Substitutions in a minibinder against Hap31p

The target was Hap31p from Debaryomycetaceae.

Target sequence: MNQQNARDIELREQDRWLPIANVARIMKNTLPPTAKVSKDAKECMQECVSEFISFITSEASDKCLKEKRKTINGEDILYSMYDLGFENYAEVLKIYLAKYREARK

Starting binder sequence: MSSSSKTLEKFIELVISVSVAVLLILIIPAEDGGDDEEDIDEIVDEAIEVLKEKAEEFMEELAQ

Folding the sequences together gives this model.
Amino acid sequence: MNQQNARDIELREQDRWLPIANVARIMKNTLPPTAKVSKDAKECMQECVSEFISFITSEASDKCLKEKRKTINGEDILYSMYDLGFENYAEVLKIYLAKYREARK
Amino acid sequence: MSSSSKTLEKFIELVISVSVAVLLILIIPAEDGGDDEEDIDEIVDEAIEVLKEKAEEFMEELAQ
């Protein structure tokens, strides 16, 4: 059961282990190239995004641990967003998840 | 209704929209076990297109 110990460590630290290449690609390509206007505003947005994601995933991780699950799934994220008052944004995420699941059928 | 309130609204909307796209990327590996890098790339590209529009709206509000 040596693999279970490594998985338990991953669950505790999931909010630090973003898929960095994909996150960087989103943030790099989301801001216009003319974002020279403010380097500080770009950094502020990156910090706000990181804090928001940590906020949502921490709630989902706490619930996951209470239910003795090792990994966070899409429903965990959706429930956390609903519980924390981001229901409109949770509906958007739900639509994208449904599109992804349909494309996989 | 104040114009600085519009700028803050656009900024918050952008932050949350980027965050939702990132959360989607986190969800996909948890569901599929990670053998679908090409599908993740497609989803990221689609999200970037939507996010570019929101980023332009925010930059326009800043320039006012």
């Amino acid at each position: 059961m040596n693999q279970q110990n490594a998985r338990d460590i991953e669950l505790r630290e999931q909010d630090r282990w973003l898929p960095i290449a994909n996150v960087a690609r989103i943030m790099k390509n989301t801001l216009p190239p003319t974002a020279k206007v403010s380097k500080d505003a770009k950094e502020c947005m990156q910090e706000c995004v990181s804090e928001f994601i940590s906020f949502i995933t921490s709630e989902a991780s706490d619930k996951c641990l209470k239910e003795k699950r090792k990994t966070i799934n899409g429903e965990d994220i959706l429930y956390s967003m609903y519980d924390l008052g981001f229901e409109n944004y949770a509906e958007v995420l739900k639509i994208y998840l449904a599109k992804y699941r349909e494309a996989r059928k | 209704m104040s114009s600085s309130s519009k700028t803050l609204e656009k900024f918050i909307e952008l932050v949350i929209s980027v965050s939702v796209a990132v959360l989607l990327i986190l969800i996909i590996p948890a569901e599929d076990g990670g053998d679908d890098e090409e599908d993740i790339d497609e989803i990221v590209d689609e999200a970037i297109e939507v996010l570019k529009e929101k980023a332009e709206e925010f930059m326009e509000e800043l320039a006012q």

Every structure and binding effect described here was predicted by computation, not measured.

Design 1 carried Ser19Tyr, Val20Glu and Ile28Glu in the binder's first helix, and predicted binding was weaker than for the starting sequence. The original residues had rested against target Phe52, Leu93 and Tyr100, respectively, whereas the variant could not be placed reliably. Charges on a nonpolar surface, or a large ring in a serine's space, could explain the loss. The starting binder remained the incumbent, the best design so far and the basis for the next.

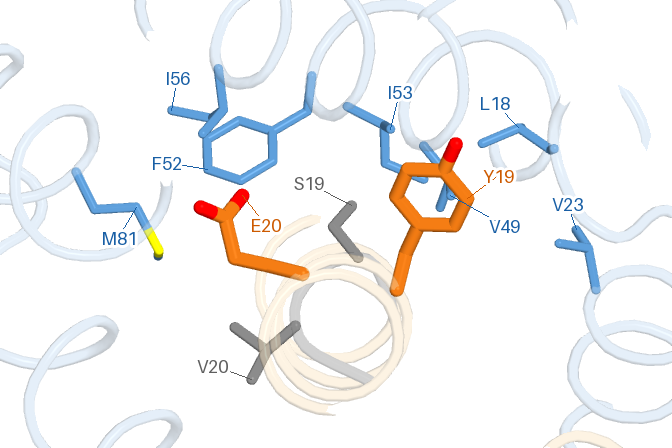
Ser19Tyr and Val20Glu overlaid on the earlier pose near target Val49, Phe52 and Ile53, with old side chains gray, new ones orange and target residues blue. Only one of the repeated predictions is pictured each time, with dashes for its possible hydrogen bonds; the text counts only contacts that most of the models share.

Design 2 paired Ser19Arg with Leu23Tyr in the first helix and was predicted to destabilize the complex. Binder Ser19 had touched target Phe52, and Leu23 had packed against target Ile77. No dependable pose emerged afterward. Both replacements were larger, and one was charged, so they may have fitted this hydrophobic surface poorly.

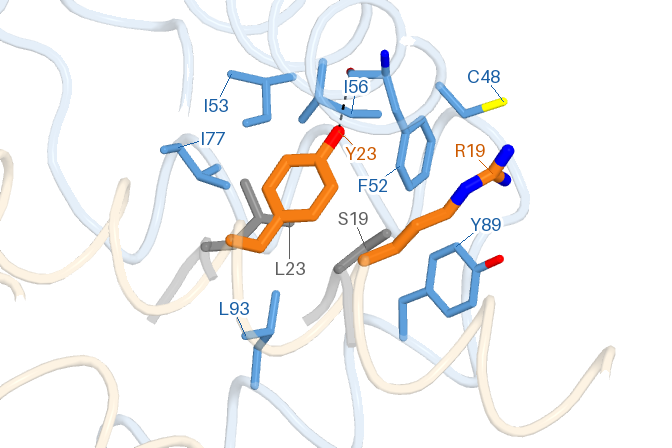
Leu23Tyr and Ser19Arg with target Phe52, Ile53, Ile77 and Tyr89.

With Phe11Arg and Ile25Glu in design 3, the modelled interaction got weaker. In the incumbent's first helix, Phe11 covered target Met45 and Cys48, while Ile25 met target Pro19, Asn22 and Ile26. The variant's placement was uncertain. Trading hydrophobic side chains for charged ones probably cost packing, though the two effects could not be separated.

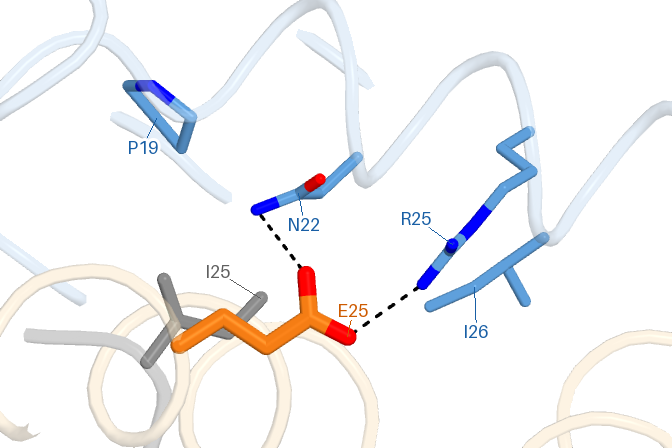
Ile25Glu beside target Pro19, Asn22, Arg25 and Ile26.

Design 4, Ile43Leu in the second helix, left predicted binding about the same. Either side chain lay against target Tyr100, suggesting that this contact tolerated a change in branching. Binder Val50 also gained a contact with target Tyr96, without evident benefit. The incumbent kept its isoleucine.

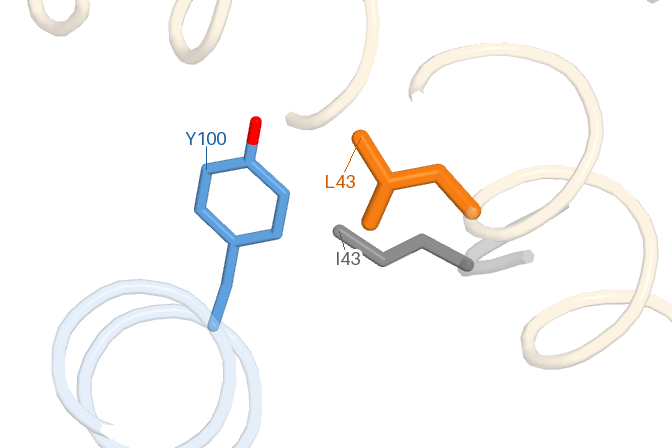
Ile43Leu next to target Tyr100.

Design 5 put Ser19Trp and Leu24Met into the first helix, and predicted affinity fell. Binder Ser19 had sat against target Phe52, and Leu24 against target Leu93, Tyr96 and Leu97. The new sequence yielded no trustworthy arrangement. Crowding at position 19 was again plausible, but the more flexible methionine might also have packed less well.

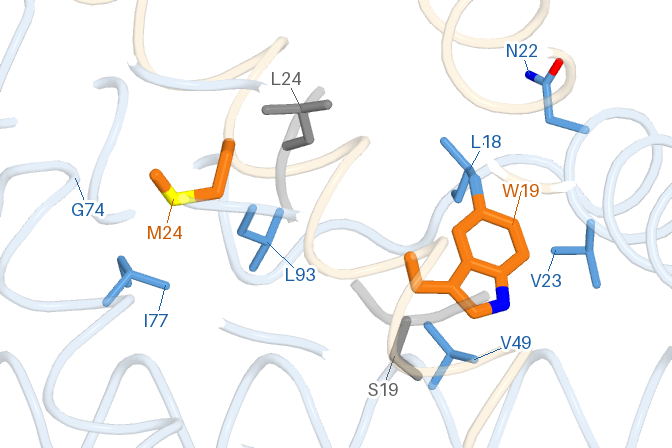
Ser19Trp and Leu24Met among target Val23, Val49, Ile77 and Leu93.

In design 6, Ile27Gly in the first helix and Ile48Val in the second were together expected to hurt binding. Binder Ile27 had contacted target Gly74, Ile77, Leu93 and Leu97, and Ile48 had lain along target Arg25, Ile26 and Asn29. The variant's contacts could not be assigned with confidence. Glycine removes the side chain and tends to loosen a helix, making it the likelier cause, although the shorter valine may have contributed.

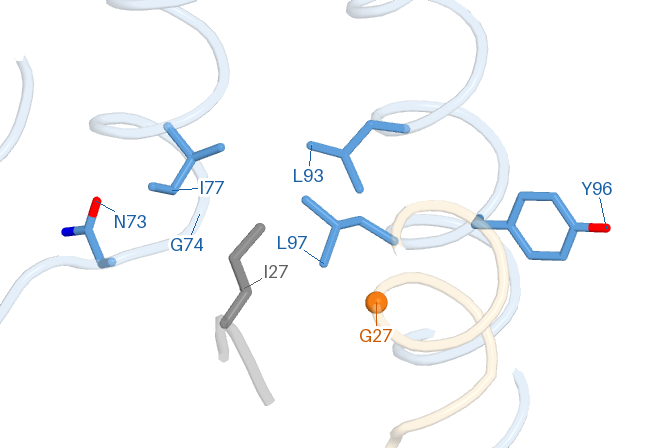
Ile27Gly overlaid on the earlier pose, with target Gly74, Ile77, Leu93 and Leu97.

Design 7 introduced Ala30Ile late in the first helix, with essentially no change in predicted affinity. Alanine had only grazed target Ile72 and Asn73; isoleucine packed against both and reached target Trp17. The added contact brought no clear advantage, and the substitution was dropped.

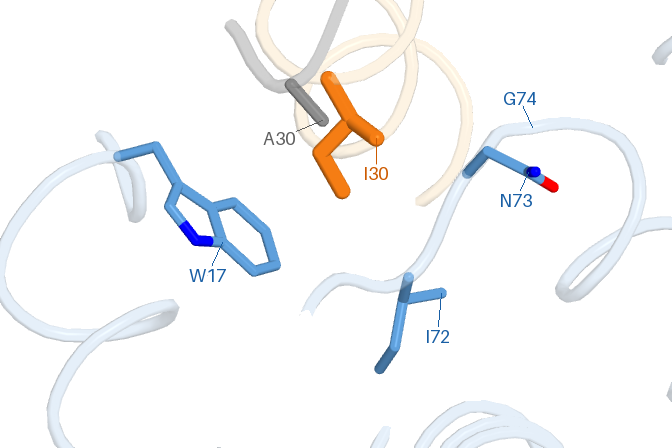
Ala30Ile with target Trp17, Ile72 and Asn73.

Design 8 combined Leu26Lys in the first helix with Val44Ile and Leu51Gly in the second, and predicted binding was weaker. Binder Leu26 had touched target Leu18 and Pro19, Val44 had met target Asn22, Arg25 and Ile26, and Leu51 had met target Thr30. Without a reliable new pose, a charge on a nonpolar patch and a glycine within a helix both remained possible causes.

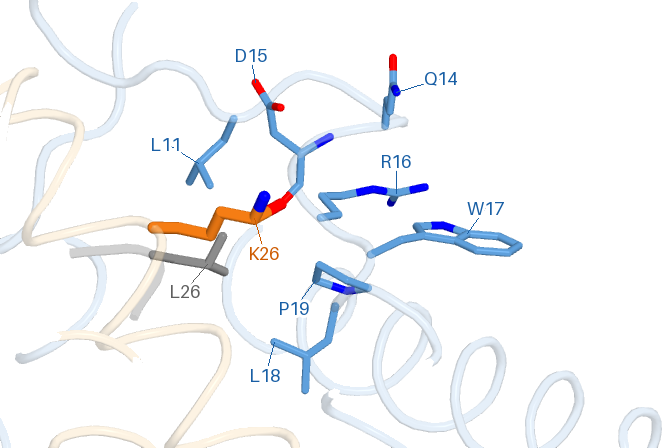
Leu26Lys near target Asp15, Leu18 and Pro19.

Asp36Tyr, in the loop between the binder's helices, was predicted to stabilize the complex in design 9, which became the incumbent. The aspartate had only brushed target Arg104, and the tyrosine made no persistent contact with the target. The contacts did not explain the gain.

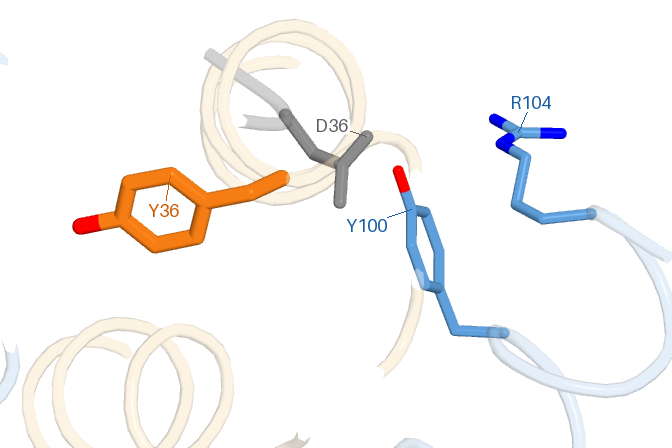
Asp36Tyr with target Tyr100 and Arg104.

Design 10 added Val22Thr and Leu26Lys to the first helix, and the modelled interaction got weaker. Binder Val22 had packed against target Val23 and Ile53, and Leu26 against target Pro19; the variant found no convincing placement. Threonine is close to valine in size but carries a hydroxyl, so both substitutions brought polarity to nonpolar contacts, a likely source of the loss.

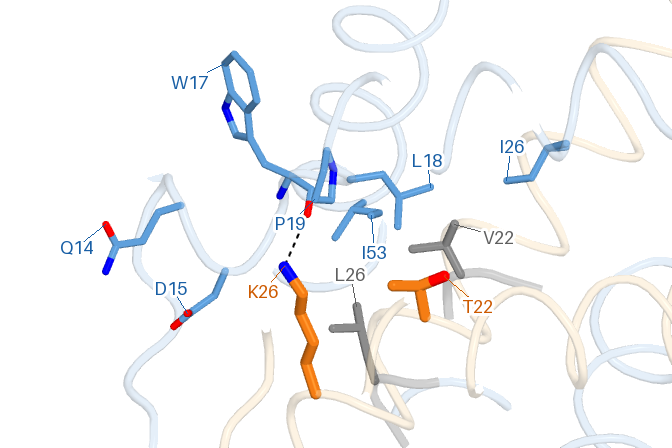
Val22Thr and Leu26Lys with target Asp15, Pro19, Ile26 and Ile53.

Design 11 made Asp32Ser at the end of the first helix and Asp39Leu early in the second. Predicted affinity rose, and both were kept. In the incumbent, Asp32 had lacked a stable partner, whereas Ser32 hydrogen-bonded to target Arg104. Binder Leu39 retained the aspartate's contact with target Tyr100 and also lay against Arg104, plausibly because leucine suits an aromatic ring and arginine's carbon chain. Elsewhere, binder Glu46 and Lys52 gained contacts with target Tyr96 and Thr30, respectively, although binder Glu31 came near the similarly charged target Glu75. Neither substitution could be credited alone.

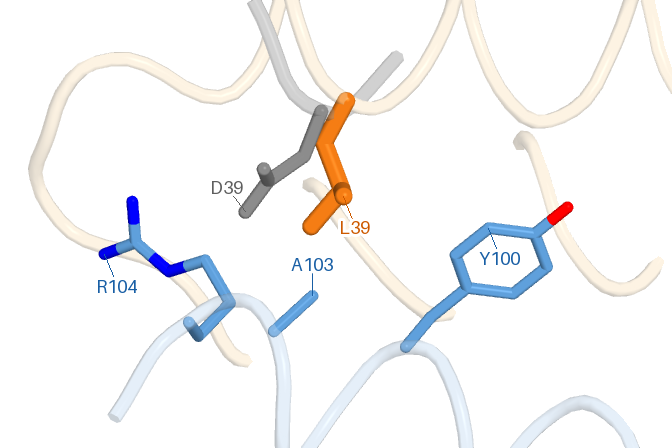
Asp39Leu beside target Tyr100, Ala103 and Arg104.

Design 12 brought Leu14Tyr and Val22Ile to the first helix and Gly34Glu to the loop. The set was expected to help binding and was carried forward. Where binder Leu14 had touched target Met45, tyrosine met target Met27 and hydrogen-bonded to Thr30. Binder Ile22 kept the valine's contacts with target Val23 and Ile53 and extended to target Pro19 and Asn22. Binder Glu34 formed a salt bridge with target Arg104, which glycine had scarcely reached. Fuller packing, the new polar pairs or both may have outweighed two losses: binder Phe11's contact with target Cys44, and binder Glu31's hydrogen bond to the backbone of target Gly74.

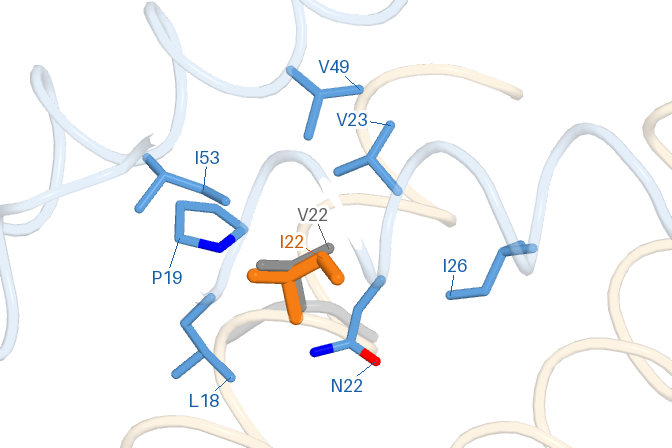
Val22Ile among target Pro19, Asn22, Val23 and Ile53.

Design 13 combined Val18Ile in the first helix with the loop reversion Tyr36Asp. Predicted binding was stronger, making this the incumbent. Binder Val18 had touched target Ile26 and Val49; isoleucine added target Val23 and Met45. Binder Val15 also reached Met45, while Tyr14 lost target Met27. Neither residue at position 36 held a steady contact, so better filling of the hydrophobic space around position 18 was the simpler explanation, though it was not tested alone.

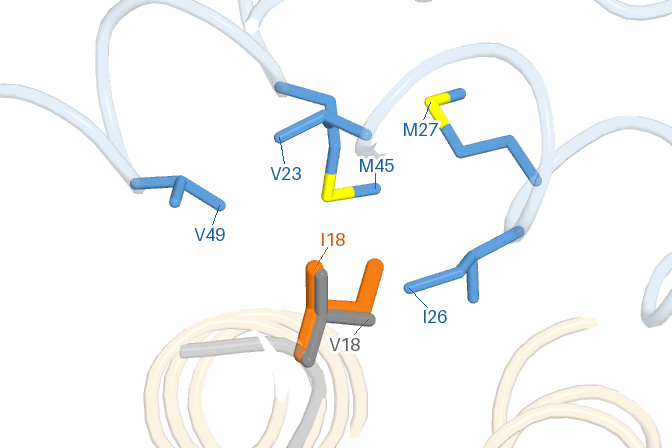
Val18Ile with target Val23, Ile26, Met45 and Val49.

With Ile16Glu, Ser19Asn and Leu26Phe in the first helix of design 14, predicted affinity fell sharply. Binder Ile16 had nestled among target Phe52, Phe86 and Tyr89, but glutamate retained only Tyr89. Binder Asn19 kept the serine's contact with Phe52 and added a hydrogen bond to Tyr89, while position 26 shifted from target Pro19 to Asp15. Binder Phe11 and Val15 lost target Cys48, and Val15 lost target Val49 too. Disrupted hydrophobic packing probably outweighed both the hydrogen bond and new contacts made by binder Val20, Ile22 and Leu23, but no single substitution could be blamed.

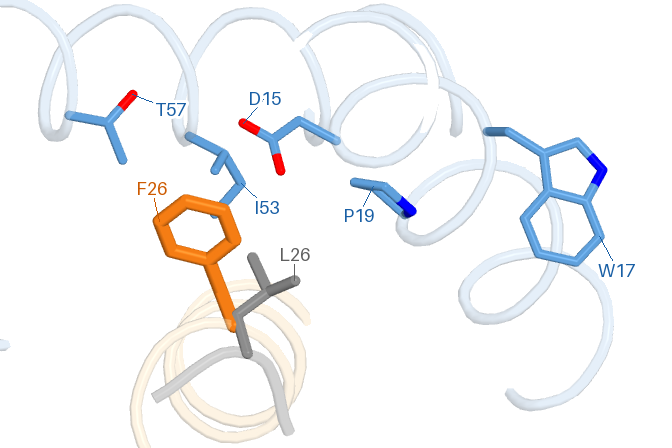
Leu26Phe near target Asp15, Trp17 and Pro19.

Design 15 made only Glu13Asp, in the first helix, and the modelled interaction got stronger. Glutamate had made marginal contact with target Tyr89, whereas aspartate hydrogen-bonded to it. With the charge unchanged, the shorter side chain presumably held its carboxylate in a better position for the tyrosine hydroxyl. The substitution joined the incumbent.

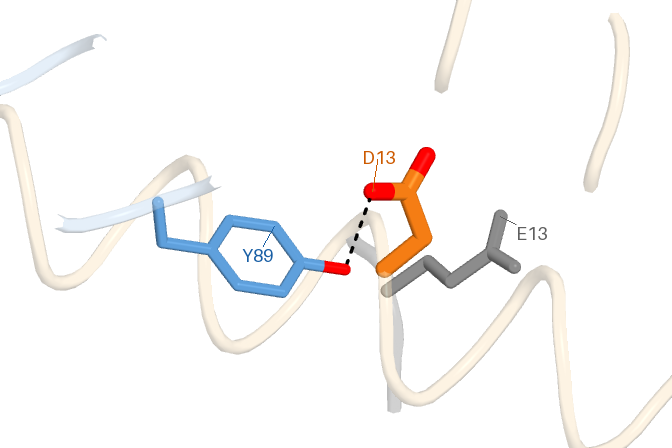
Glu13Asp beside target Tyr89.

Leu26Glu, in the first helix of design 16, was predicted to destabilize the complex. Leucine had packed against target Asp15 and Pro19, while glutamate only skimmed Pro19. Lost packing, perhaps with repulsion from Asp15, was the likely cause. The earlier designs containing lysine or phenylalanine here were also consistent with a preference for a medium-sized aliphatic side chain.

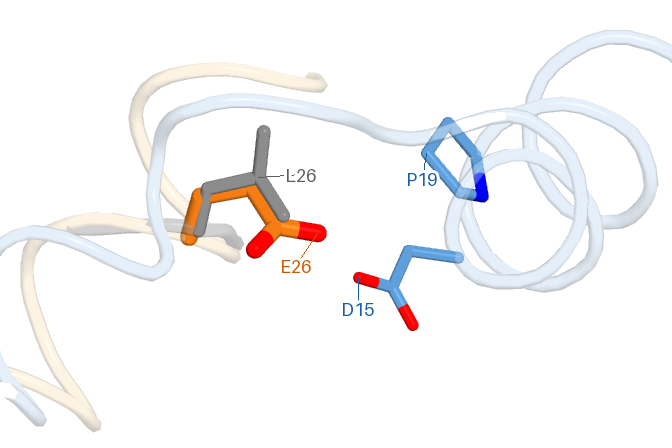
Leu26Glu with target Asp15 and Pro19.

Design 17 placed Ile25Glu in the first helix and Ile48Glu in the second, and predicted binding was weaker. Binder Ile25 had packed against target Leu18 and Asn22, and Ile48 against target Ile26, Asn29 and Thr30. Both glutamates instead formed salt bridges with target Arg25, and Glu48 hydrogen-bonded to Asn29. Binder Asp41 lost its own bridge to Arg25, and packing elsewhere showed both gains and losses. The new polar pairs apparently did not repay the packing they replaced.

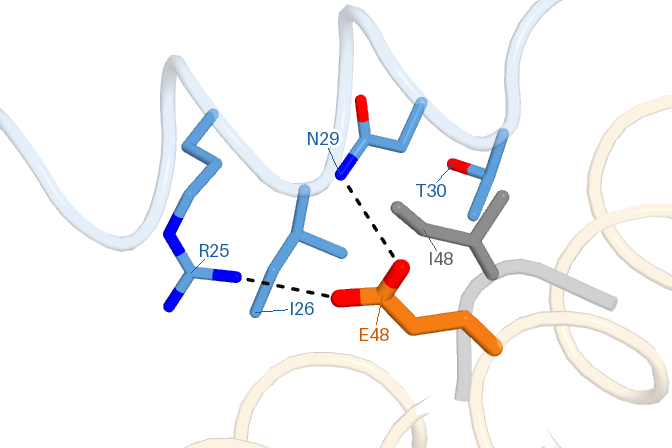
Ile48Glu with target Arg25, Ile26, Asn29 and Thr30.

Design 18 carried Ile25Glu alone, which was expected to hurt binding. Packing against target Leu18 and Asn22 again gave way to a salt bridge with target Arg25, and binder Asp41 again lost that partner. Contacts also shifted around binder Ile22 and target Tyr100. The glutamate seemed to compete for an arginine that was already paired, exchanging one salt bridge for another at the cost of the isoleucine's packing.

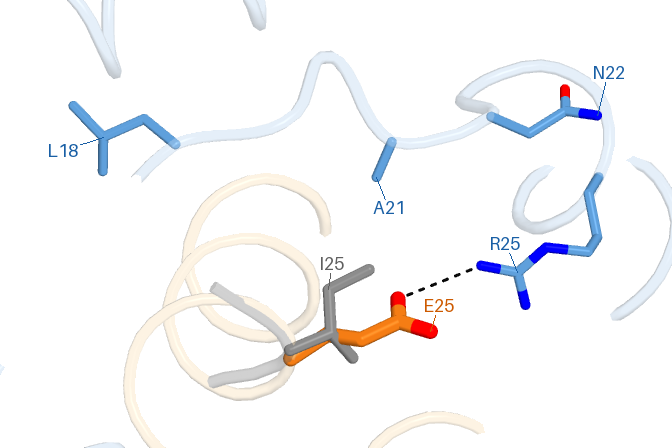
Ile25Glu near target Leu18, Asn22 and Arg25.

The best design overall was design 15, with far stronger predicted binding than the starting binder. It carried Glu13Asp, Leu14Tyr, Val18Ile, Val22Ile, Asp32Ser, Gly34Glu and Asp39Leu, position 36 having returned to aspartate.

Final binder sequence: MSSSSKTLEKFIDYVISISVAILLILIIPAESGEDDEELIDEIVDEAIEVLKEKAEEFMEELAQ

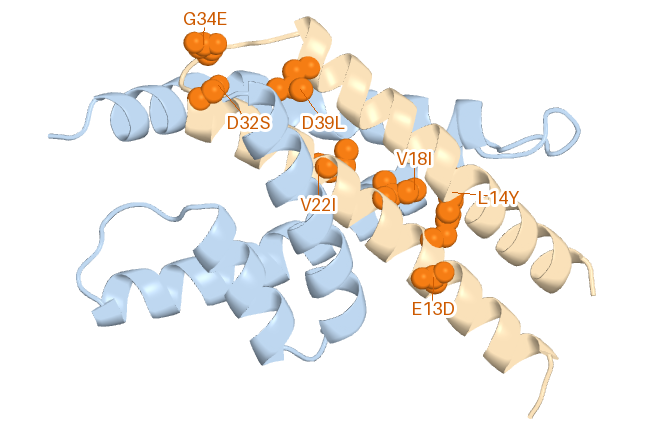
The whole final complex, with the target pale blue, the binder pale orange and side chains that differ from the start as orange spheres.

The predictions favored a binder whose first helix presented a long hydrophobic face. Binder Phe11 and Val15 covered target Met45 and Cys48, Ile16 met the target's aromatic Phe52, Phe86 and Tyr89, and Leu23, Leu24, Ile27 and Ile28 spanned target Ile77, Leu93, Leu97 and Tyr100. Isoleucines at binder positions 18 and 22 extended the packing around target Val23, though each arrived with other substitutions. Single substitutions supported isoleucine at 25 and leucine at 26 over glutamate. On the second helix, Ile48 and Leu51 lay against target Thr30, and position 43 accepted isoleucine or leucine against target Tyr100.

Around that face, the favored polar residues had specific partners: binder Asp13 with target Tyr89, Tyr14 with target Thr30, and Asp41 and Asp45 with target Arg25. In the final model, target Arg104 paired with the binder's acidic loop residues Glu34 and Asp36 and packed against Leu39, while the Ser32 hydrogen bond was no longer seen. The predictions disfavored designs that put charges on the hydrophobic face, replaced helical packing residues with glycine or enlarged Ser19, although the last two patterns came only from combined substitutions. They also favored keeping existing packing over giving it up for another salt bridge to target Arg25.